The binder, an antibody Fv, covers a surface of the Longimonas polyhydroxyalkanoic acid system protein that spans helices, a glycine-rich loop beside strand aspartates, and the chain's N-terminus. All structures and binding changes described here are computed, and none has been observed in an experiment.

Target sequence: MSTINLSQSHSMGTSGARTAVEKVADQLKQKLGADYHWEDDTLKFDGGGASGTIDVQPEEVRVEIELGMLLSAMKGTVKKQAQGYLDQYLK

Starting design: VH: QVQLQQSGAELVRAGSSVKMSCKASGYTLKYASDNWVKQRPGQGLEWIGYINIEDGSPSYNEKFKGKTTLTVDRSSSTAYMQLRSLTSEDAAVYFCARIEIPDVWRVRLQKTSWGQGTTLTVSS VL: DIQMTQTTSSLSASLGDRVTISCRASQDIRKFLNWYQQKPDGTVKLLIYYASSLQSGVPSRFSGSGSGTDYSLTISNLEHEDIATYFCQQTYSDKATFGGGTKLEIK

Predicted complex (target, then binder):
Amino acid sequence: MSTINLSQSHSMGTSGARTAVEKVADQLKQKLGADYHWEDDTLKFDGGGASGTIDVQPEEVRVEIELGMLLSAMKGTVKKQAQGYLDQYLK
Amino acid sequence: QVQLQQSGAELVRAGSSVKMSCKASGYTLKYASDNWVKQRPGQGLEWIGYINIEDGSPSYNEKFKGKTTLTVDRSSSTAYMQLRSLTSEDAAVYFCARIEIPDVWRVRLQKTSWGQGTTLTVSS
Amino acid sequence: DIQMTQTTSSLSASLGDRVTISCRASQDIRKFLNWYQQKPDGTVKLLIYYASSLQSGVPSRFSGSGSGTDYSLTISNLEHEDIATYFCQQTYSDKATFGGGTKLEIK
């Protein structure tokens, strides 16, 4: 199973982090062709050779990404780039 | 673009090991993996696993995890598959296939090349 | 695991015909489906990736379609070189799986 797990602390509160996470999800939509929707404070995405969740908590965001065949072989590069988006939008 | 040449046919005794090769030539895209596929006589195709060409990281179909070792020698552009503890169930044609993408954000722009296959016969 | 089903194991057609080969997935694979051609001498090549994208160097008489769980490969204007077995493969999960194949013969 090719799974990426990331977490990022933040001081934005749940509402501020949800807004930031939607900006990350929009980047995933543009770049991977992913669709997304919210279930409570968890964003779920699927598409572009990957699927997963972004779970928003008051001081932390937790990301789980499951990779399809094409991206599994490049797991390290995908993880590095996903972390870059978290760094960009969460403070 | 990439051409894959696989090693020749093998006849090997049950219980022993075999190592076959897949040599790449020609231009390759930045991100590539070599995938290995099994085809038993008169049967369909079964995916064994892949290996990342850049860092040599392998991944296996769970069914083959104890049977197979994938490696790559970047200096010779050659990938290897070793099969251990051979049985009659391992007698098959084994293909390597290179899947390439220009970057991880354009996964739909793949290129795939197949080797000609290596036939493995297992004797008692 | 995601199971791929090609219900037709073999079919026979005439030169110039149009044939369609079907492939069904056990779950939604979001168009991550490839079609391969295996010639009688055993050689394999990619025809179609991402359900409908034609691989470079493949004749335009080949086309792919489908979404969700149902996919098809269409060959128009059959030629003698099209005698082969055709396999679908899902690449949606990291444990890629193949259909059982459809053998095409030309009368």
């Amino acid at each position: 199973m090719s799974t990426i797990n990331l977490s990022q602390s933040h001081s934005m509160g749940t509402s501020g982090a949800r807004t930031a996470v939607e900006k990350v999800a929009d980047q995933l939509k543009q770049k991977l062709g992913a669709d997304y929707h919210w279930e409570d404070d968890t964003l779920k995405f699927d598409g572009g050779g990957a699927s997963g969740t972004i779970d928003v908590q008051p001081e932390e965001v937790r990301v789980e990404i499951e990779l399809g065949m094409l991206l599994s072989a490049m797991k390290g590069t995908v993880k590095k780039q996903a972390q870059g988006y978290l760094d960009q939008y969460l403070k | 673009q990439v051409q894959l040449q696989q090693s020749g046919a093998e006849l090997v005794r049950a219980g022993s090991s075999v190592k076959m090769s897949c040599k790449a030539s020609g231009y390759t895209l930045k991100y590539a993996s070599d995938n290995w596929v099994k085809q038993r006589p008169g049967q369909g195709l079964e995916w064994i696993g892949y290996i990342n060409i850049e860092d040599g990281s392998p991944s296996y179909n769970e069914k083959f995890k104890g049977k197979t070792t994938l490696t790559v020698d970047r200096s010779s552009s050659t990938a290897y598959m070793q099969l251990r503890s051979l049985t009659s169930e391992d007698a098959a044609v084994y293909f390597c296939a290179r899947i390439e993408i220009p970057d991880v954000w354009r996964v739909r722009l793949q290129k795939t090349s197949w080797g000609q296959g290596t036939t493995l016969t297992v004797s008692s | 695991d995601i199971q791929m089903t090609q219900t037709t194991s073999s079919l026979s057609a005439s030169l110039g015909d149009r044939v369609t080969i079907s492939c069904r997935a056990s779950q939604d694979i979001r168009k991550f489906l490839n079609w391969y051609q295996q010639k009688p001498d055993g050689t394999v090549k990619l025809l179609i990736y991402y359900a409908s994208s034609l691989q470079s160097g493949v004749p335009s008489r080949f086309s792919g379609s489908g979404s969700g769980t149902d996919y098809s490969l269409t060959i128009s204007n059959l030629e003698h070189e099209d005698i082969a077995t055709y396999f679908c493969q899902q690449t949606y999960s990291d444990k890629a799986t193949f259909g059982g194949g459809t053998k095409l013969e030309i009368k």

Antibody residues carry a VH or VL label and are numbered sequentially along each chain; unlabelled residues belong to the target. Each candidate is made from, and compared with, the working design, the best so far.

Q: Is asparagine in place of VL Ser93, in CDR-L3, expected to enhance or reduce affinity?

A: Neither. The serine's backbone hydrogen-bonds to that of Met69, whereas asparagine only grazes that residue. The lost bond seems to cost little, and the working design stands.

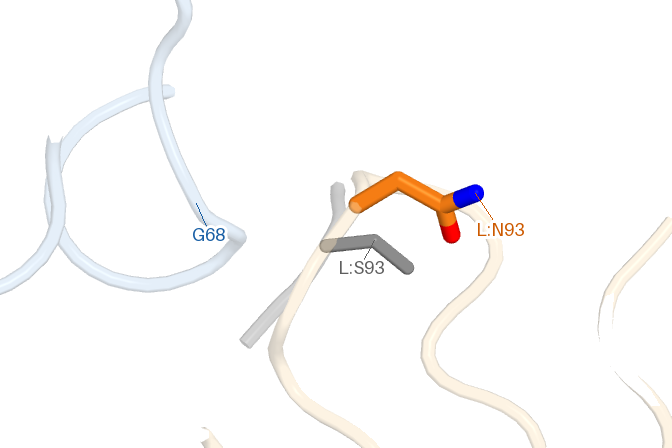
Asparagine replaces VL Ser93 near Gly68, with the old side chain gray, the new one orange and target residues blue. The close-ups each come from a single predicted structure, whose polar contacts are dashed; some don't hold up in repeat predictions, and the text doesn't count them.

Q: True or false: tyrosine in place of VL Arg30, in CDR-L1, is predicted to favor binding.

A: True, by a large margin. Arginine forms salt bridges with Asp35 and Asp46; tyrosine gives them up and lies against Asp46 and Gly47. A flat ring may suit the exposed glycine backbone better than a flexible, charged chain does. The mutation joins the working design.

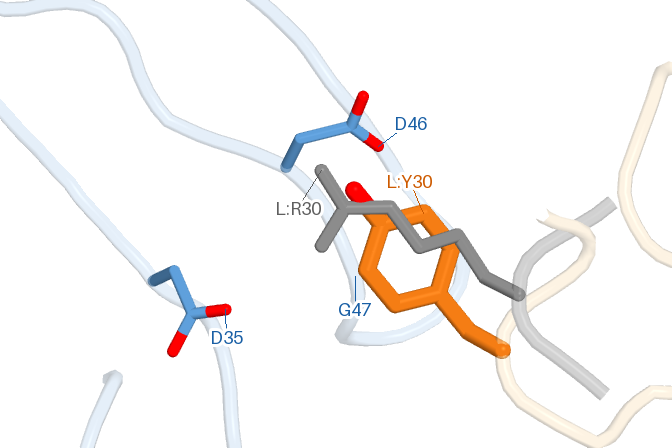
Tyrosine replaces VL Arg30 beside Asp35, Asp46 and Gly47.

Q: Which way does predicted affinity shift with leucine in place of VH Glu54, phenylalanine in place of VH Ile101 and asparagine in place of VH Asp103?

A: Downward. In CDR-H3, VH Ile101 rests on Leu70 and Met74, but phenylalanine keeps only Leu70, and VH Asn103 loses a faint contact with Met74. VH position 54, in CDR-H2, makes no lasting contact either way. Poorer coverage of Met74 may be responsible, and the set is dropped.

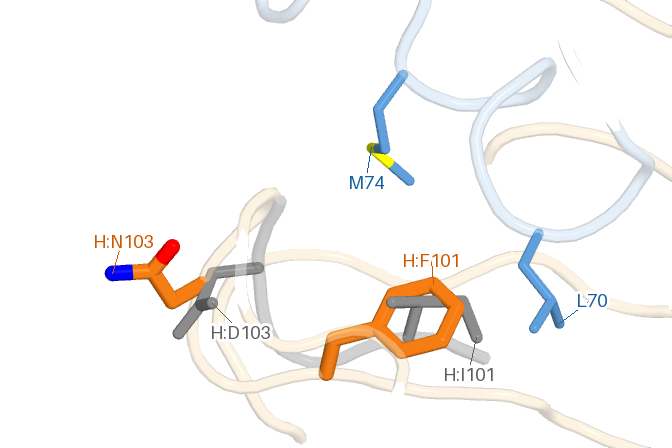
VH Phe101 and VH Asn103 replace isoleucine and aspartate near Leu70 and Met74.

Q: Do valine in place of VH Asn35 and tyrosine in place of VL Phe32 strengthen modelled binding?

A: No, it weakens. Either residue at VH 35, in CDR-H1, just brushes Met69, and either ring at VL 32, in CDR-L1, covers Gly48, Gly49 and Leu70. VH Tyr50 loses a hydrogen bond to Ser2, but so it does in a candidate with no such drop, leaving the cause unclear. Neither mutation is kept.

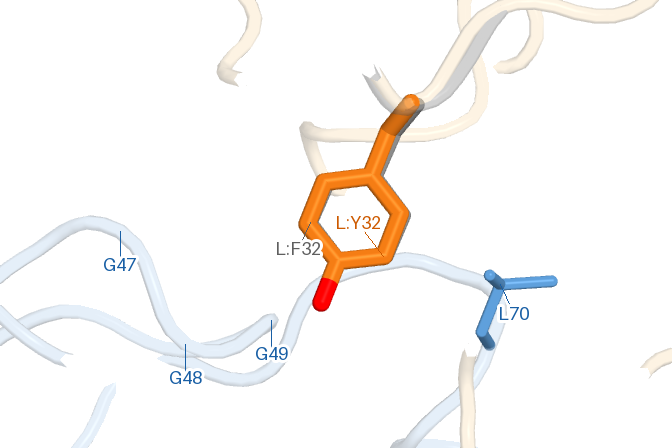
Tyrosine replaces VL Phe32 beside Gly47, Gly48, Gly49 and Leu70.

Q: Is tryptophan in place of VH Tyr31, in CDR-H1, expected to raise or lower affinity?

A: Neither. Tryptophan gives up tyrosine's contact with Ala73 and hydrogen bond to Thr77, yet still lies on Met74 and Thr77. Aromatic packing may be what counts here. The tyrosine stays.

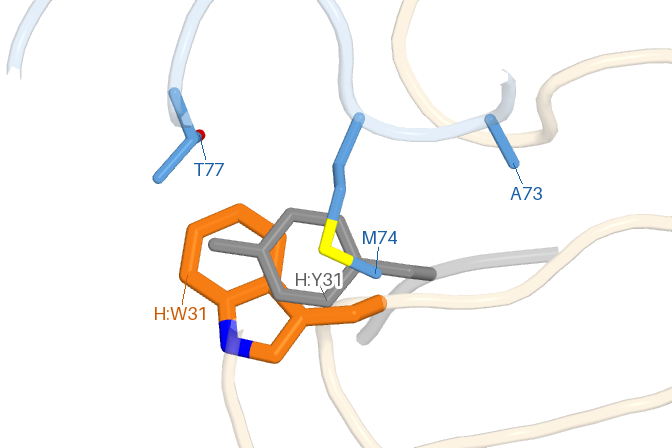
Tryptophan replaces VH Tyr31 near Ala73, Met74 and Thr77.

Q: True or false: tyrosines in place of VL Gln90, VL Thr91 and VL Ala96 would favor predicted binding.

A: False; they strongly disfavor it. These CDR-L3 residues gather around Met69, with VL Thr91 also meeting Leu70. The mutant cannot be placed reliably on the target, so its contacts are unknown. So many rings probably crowd the space for Met69, and all are discarded.

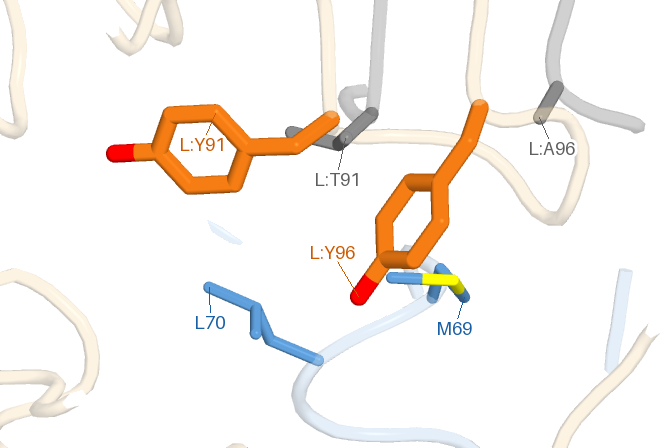
Tyrosines replace VL Thr91 and VL Ala96 near Met69 and Leu70.

Q: Where does computed affinity move with asparagines in place of VH Asp103 and VL Tyr30, and tyrosine in place of VL Thr91?

A: Downward. VL Tyr91 retains Met69 and Leu70 and adds a backbone hydrogen bond to Met69, so a ring can fit there. But VL Asn30 merely skims Gly47, and VH Asn103 leaves Met74. Losing the VL Tyr30 ring is a plausible cause, though not isolated. The working design is unchanged.

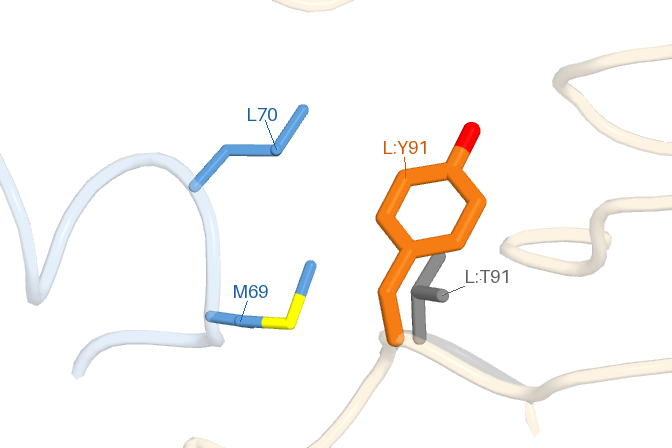
Tyrosine replaces VL Thr91 beside Met69 and Leu70.

Q: Does glutamine in place of VL Asp94, in CDR-L3, strengthen predicted binding?

A: No, it stays about the same. Aspartate lightly touches Ser2 and the Leu67 to Met69 stretch, while glutamine settles against Ser2. The negative charge appears dispensable, but the mutation is not adopted.

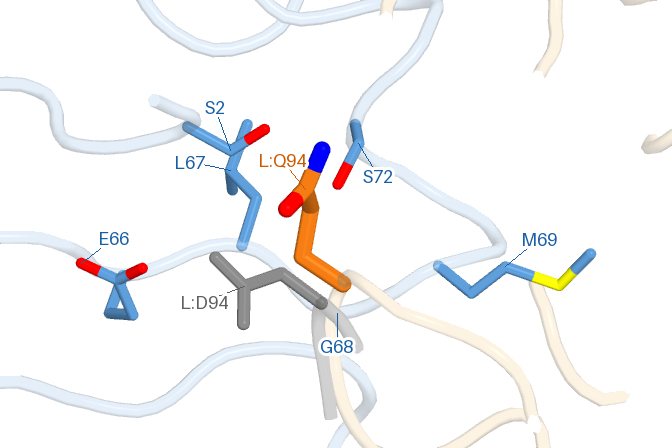
Glutamine replaces VL Asp94 near Ser2, Glu66, Leu67, Gly68, Met69 and Ser72.

Q: Are valine in place of VH Ile101, serine in place of VL Tyr30 and threonine in place of VL Ser93 expected to enhance or reduce affinity?

A: To reduce it sharply. VH Val101 preserves the Leu70 and Met74 contacts. VL Ser30, however, hardly reaches Asp46, and VL Thr93 loses the backbone bond to Met69. Suspicion again falls on the missing ring, without proof. Nothing carries forward.

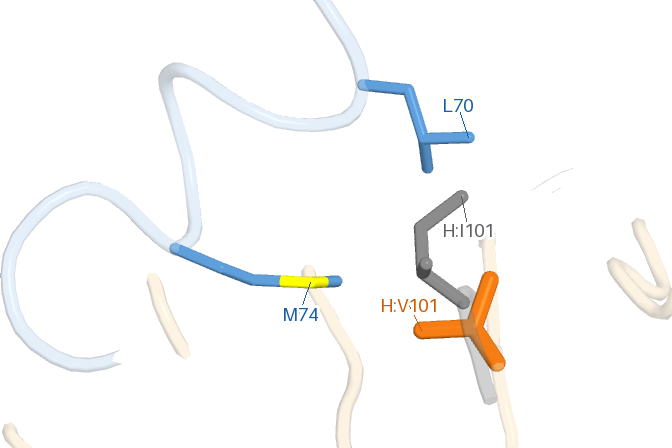
Valine replaces VH Ile101 near Leu70 and Met74, with the old binder overlaid on the new pose.

Q: True or false: valine in place of VL Thr91 and tryptophan in place of VL Asp94 are predicted to favor binding.

A: True. Valine keeps threonine's contacts with Met69 and Leu70 while removing a hydroxyl from nonpolar surroundings. Tryptophan trades aspartate's glancing contacts for packing against Met1, and VH Asn35 and framework VH Trp47 close in on Met69. Better burial of the methionines may explain the gain. Both mutations enter the working design and share the credit.

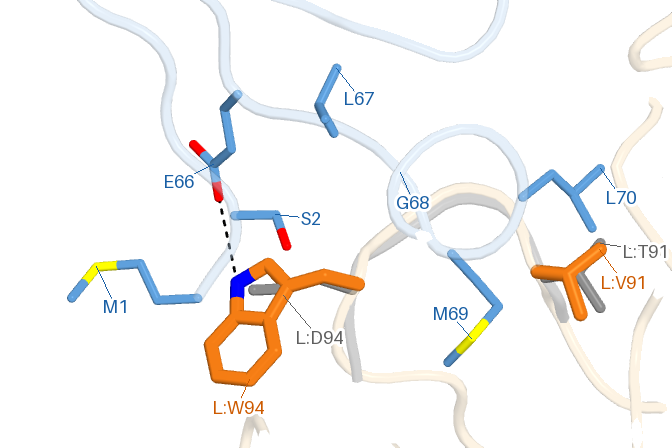
VL Val91 and VL Trp94 replace threonine and aspartate near Met1, Ser2 and Glu66 through Leu70.

Q: In which direction does isoleucine in place of VL Phe32 shift predicted affinity?

A: Downward. Isoleucine holds Gly48 and Leu70 but loses Gly49, and VL Tyr92 no longer packs against Asp46. A branched chain probably covers the glycine loop less well than a flat ring. Phenylalanine remains.

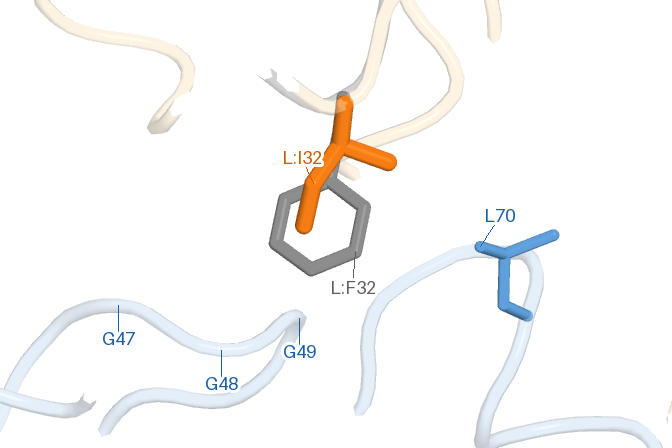
Isoleucine replaces VL Phe32 beside Gly47, Gly48, Gly49 and Leu70.

Q: Does tryptophan in place of VL Tyr92, in CDR-L3, strengthen modelled binding?

A: No, it becomes much weaker. Tyrosine packs against Asp46 and hydrogen-bonds to it; tryptophan makes only marginal contacts, and VH Gln110 leaves Leu70. The bulkier ring seems unable to offer the carboxylate a well-placed donor, and it is rejected.

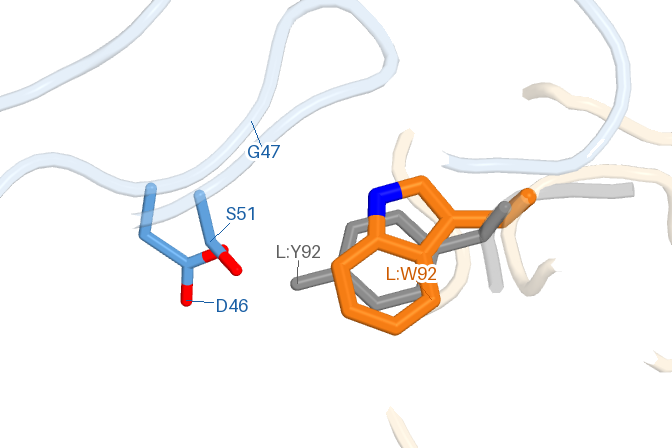
Tryptophan replaces VL Tyr92 near Asp46, Gly47 and Ser51.

Q: Are valine in place of VH Ile101, isoleucine in place of VH Val107 and serine in place of VL Trp94 expected to raise or lower affinity?

A: Neither. The CDR-H3 swaps preserve packing on Leu70, Leu71 and Met74, while VL Ser94 abandons Met1 and skirts Glu66 through Met69. The Met1 contact may be optional, unless the other mutations compensate. The working design stands.

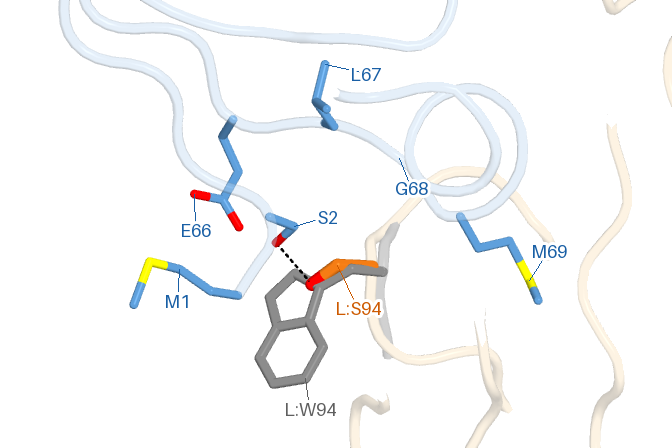
Serine replaces VL Trp94 near Met1, Ser2 and Glu66 through Met69.

Q: True or false: phenylalanine in place of VH Tyr31 and valine in place of VH Asp103 would favor computed binding.

A: False; it is essentially unaffected. Phenylalanine still covers Ala73, Met74 and Thr77 without the hydrogen bond, again suggesting that the ring outweighs the hydroxyl. Valine, like aspartate, only grazes Met74. Neither is kept.

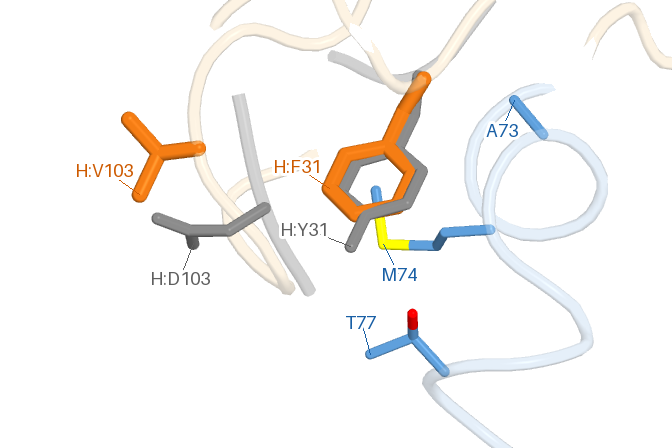
VH Phe31 and VH Val103 replace tyrosine and aspartate near Ala73, Met74 and Thr77.

Q: Which way does predicted affinity go with proline in place of VH Asn52 and serine in place of VL Phe32?

A: Downward. In CDR-H2, asparagine hydrogen-bonds to the backbone of Ser72 and Ala73, whereas proline, lacking a donor, can only lean on them. VL Ser32 loses its hold on Gly48, Gly49 and Leu70. Either loss could matter, and both mutations are dropped.

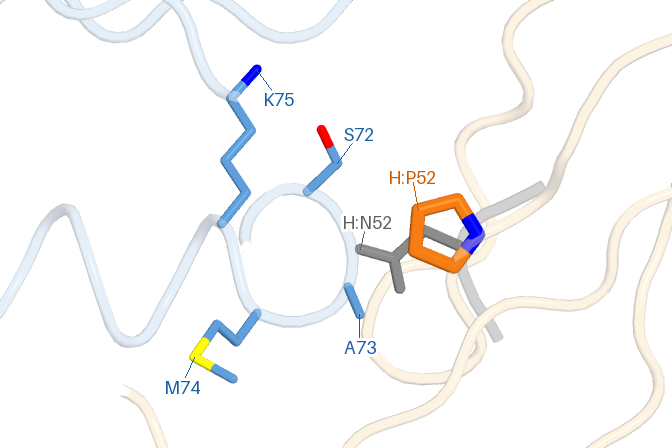
Proline replaces VH Asn52 beside Ser72, Ala73, Met74 and Lys75.

Q: Do glutamate in place of VH Ser57, leucine in place of VH Val104 and lysine in place of VL Tyr92 strengthen predicted binding?

A: Yes. In CDR-H3, leucine keeps valine's contacts with Leu71 and Met74 and extends to Gln81. VL Lys92 turns the hydrogen bond with Asp46 into a salt bridge. VH position 57, in CDR-H2, has no stable contact before or after. Fuller packing and charge pairing may both help, and all three mutations join the working design.

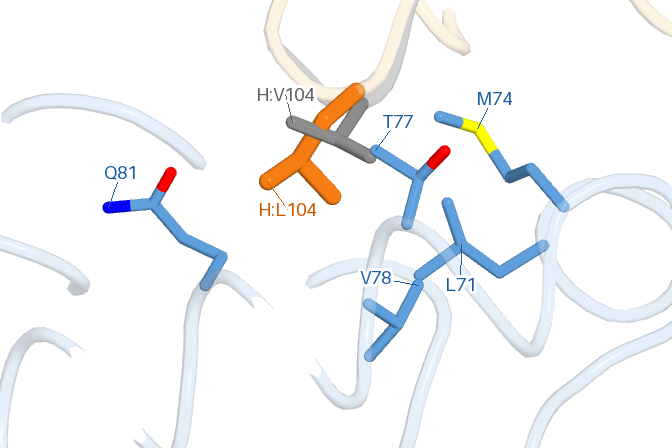
Leucine replaces VH Val104 among Leu71, Met74, Thr77, Val78 and Gln81.

Q: Are tyrosine in place of VL Phe32, threonine in place of VL Val91 and tyrosine in place of VL Lys92 expected to enhance or reduce affinity?

A: To reduce it greatly. The binder shifts, the Asp46 salt bridge disappears, and VL Thr91 loses Met69. VL Tyr32 hydrogen-bonds to the backbone of the target's Leu32, and VL Tyr92 to those of Gly33, Gly48 and Gly49. These bonds apparently cannot repay the losses, and the set is discarded.

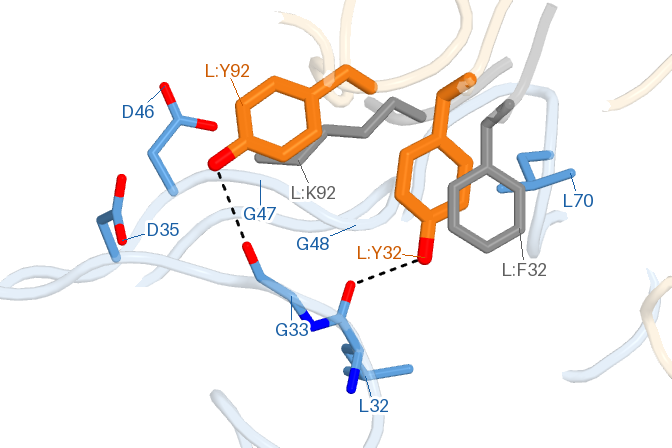
Tyrosines replace VL Lys92 and VL Phe32 near the target's Leu32, Gly33, Asp35, Asp46 through Gly48 and Leu70, with the old binder overlaid on the new pose.

Q: True or false: leucine in place of VL Phe32 is predicted to favor binding.

A: False; it disfavors binding. Phenylalanine spans Gly48, Gly49 and Leu70, while leucine makes only slight contact with the latter two. As with isoleucine, hydrophobicity without the ring's shape seems insufficient, so phenylalanine stays.

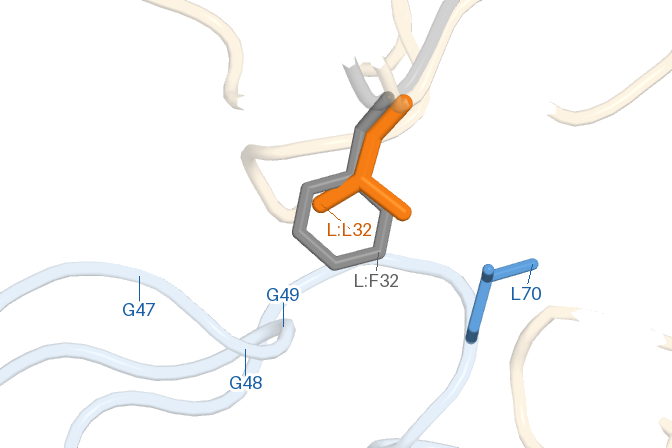
Leucine replaces VL Phe32 beside Gly47, Gly48, Gly49 and Leu70.

The best design overall carries VH Glu57 and VH Leu104 with VL Tyr30, VL Val91, VL Lys92 and VL Trp94. It is predicted to bind far better than the starting design, with a confidently modelled interface.

Final design: VH: QVQLQQSGAELVRAGSSVKMSCKASGYTLKYASDNWVKQRPGQGLEWIGYINIEDGEPSYNEKFKGKTTLTVDRSSSTAYMQLRSLTSEDAAVYFCARIEIPDLWRVRLQKTSWGQGTTLTVSS VL: DIQMTQTTSSLSASLGDRVTISCRASQDIYKFLNWYQQKPDGTVKLLIYYASSLQSGVPSRFSGSGSGTDYSLTISNLEHEDIATYFCQQVKSWKATFGGGTKLEIK

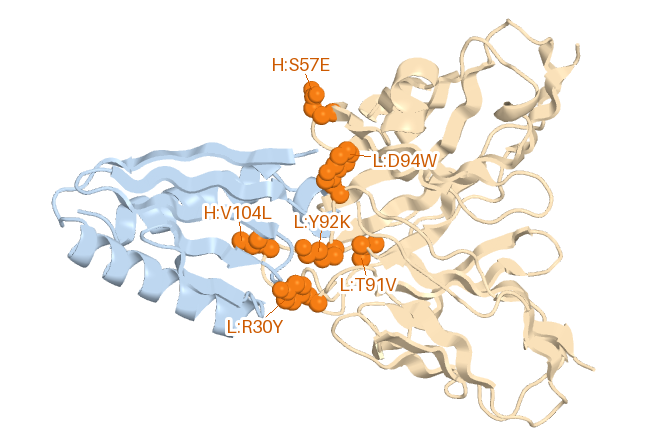
The final complex shows the target in pale blue, the binder in pale orange and side chains that differ from the start as orange spheres.

The predictions favor flat rings over the glycine loop, namely tyrosine at VL 30 and phenylalanine at VL 32, with a partner for Asp46 at VL 92, lysine in the best design. They favor compact nonpolar residues around Met69, such as VL Val91 and VL Ala96, and aliphatic chains at VH 101, 104 and 107 against Leu70, Leu71 and Met74. Any of the aromatic residues tried serves at VH 31, and VL 94 appears tolerant. The best design also retains VH Asn52 on the Ser72 backbone and the unmutated VH Trp105 among Leu28, Lys31, Leu32, Gln81 and Tyr85.

They argue against aliphatic residues at VL 32, tryptophan at VL 92 and several bulky rings together around Met69. Less certainly, since these come only in combinations, they disfavor small polar residues at VL 30 and serine or tyrosine at VL 32.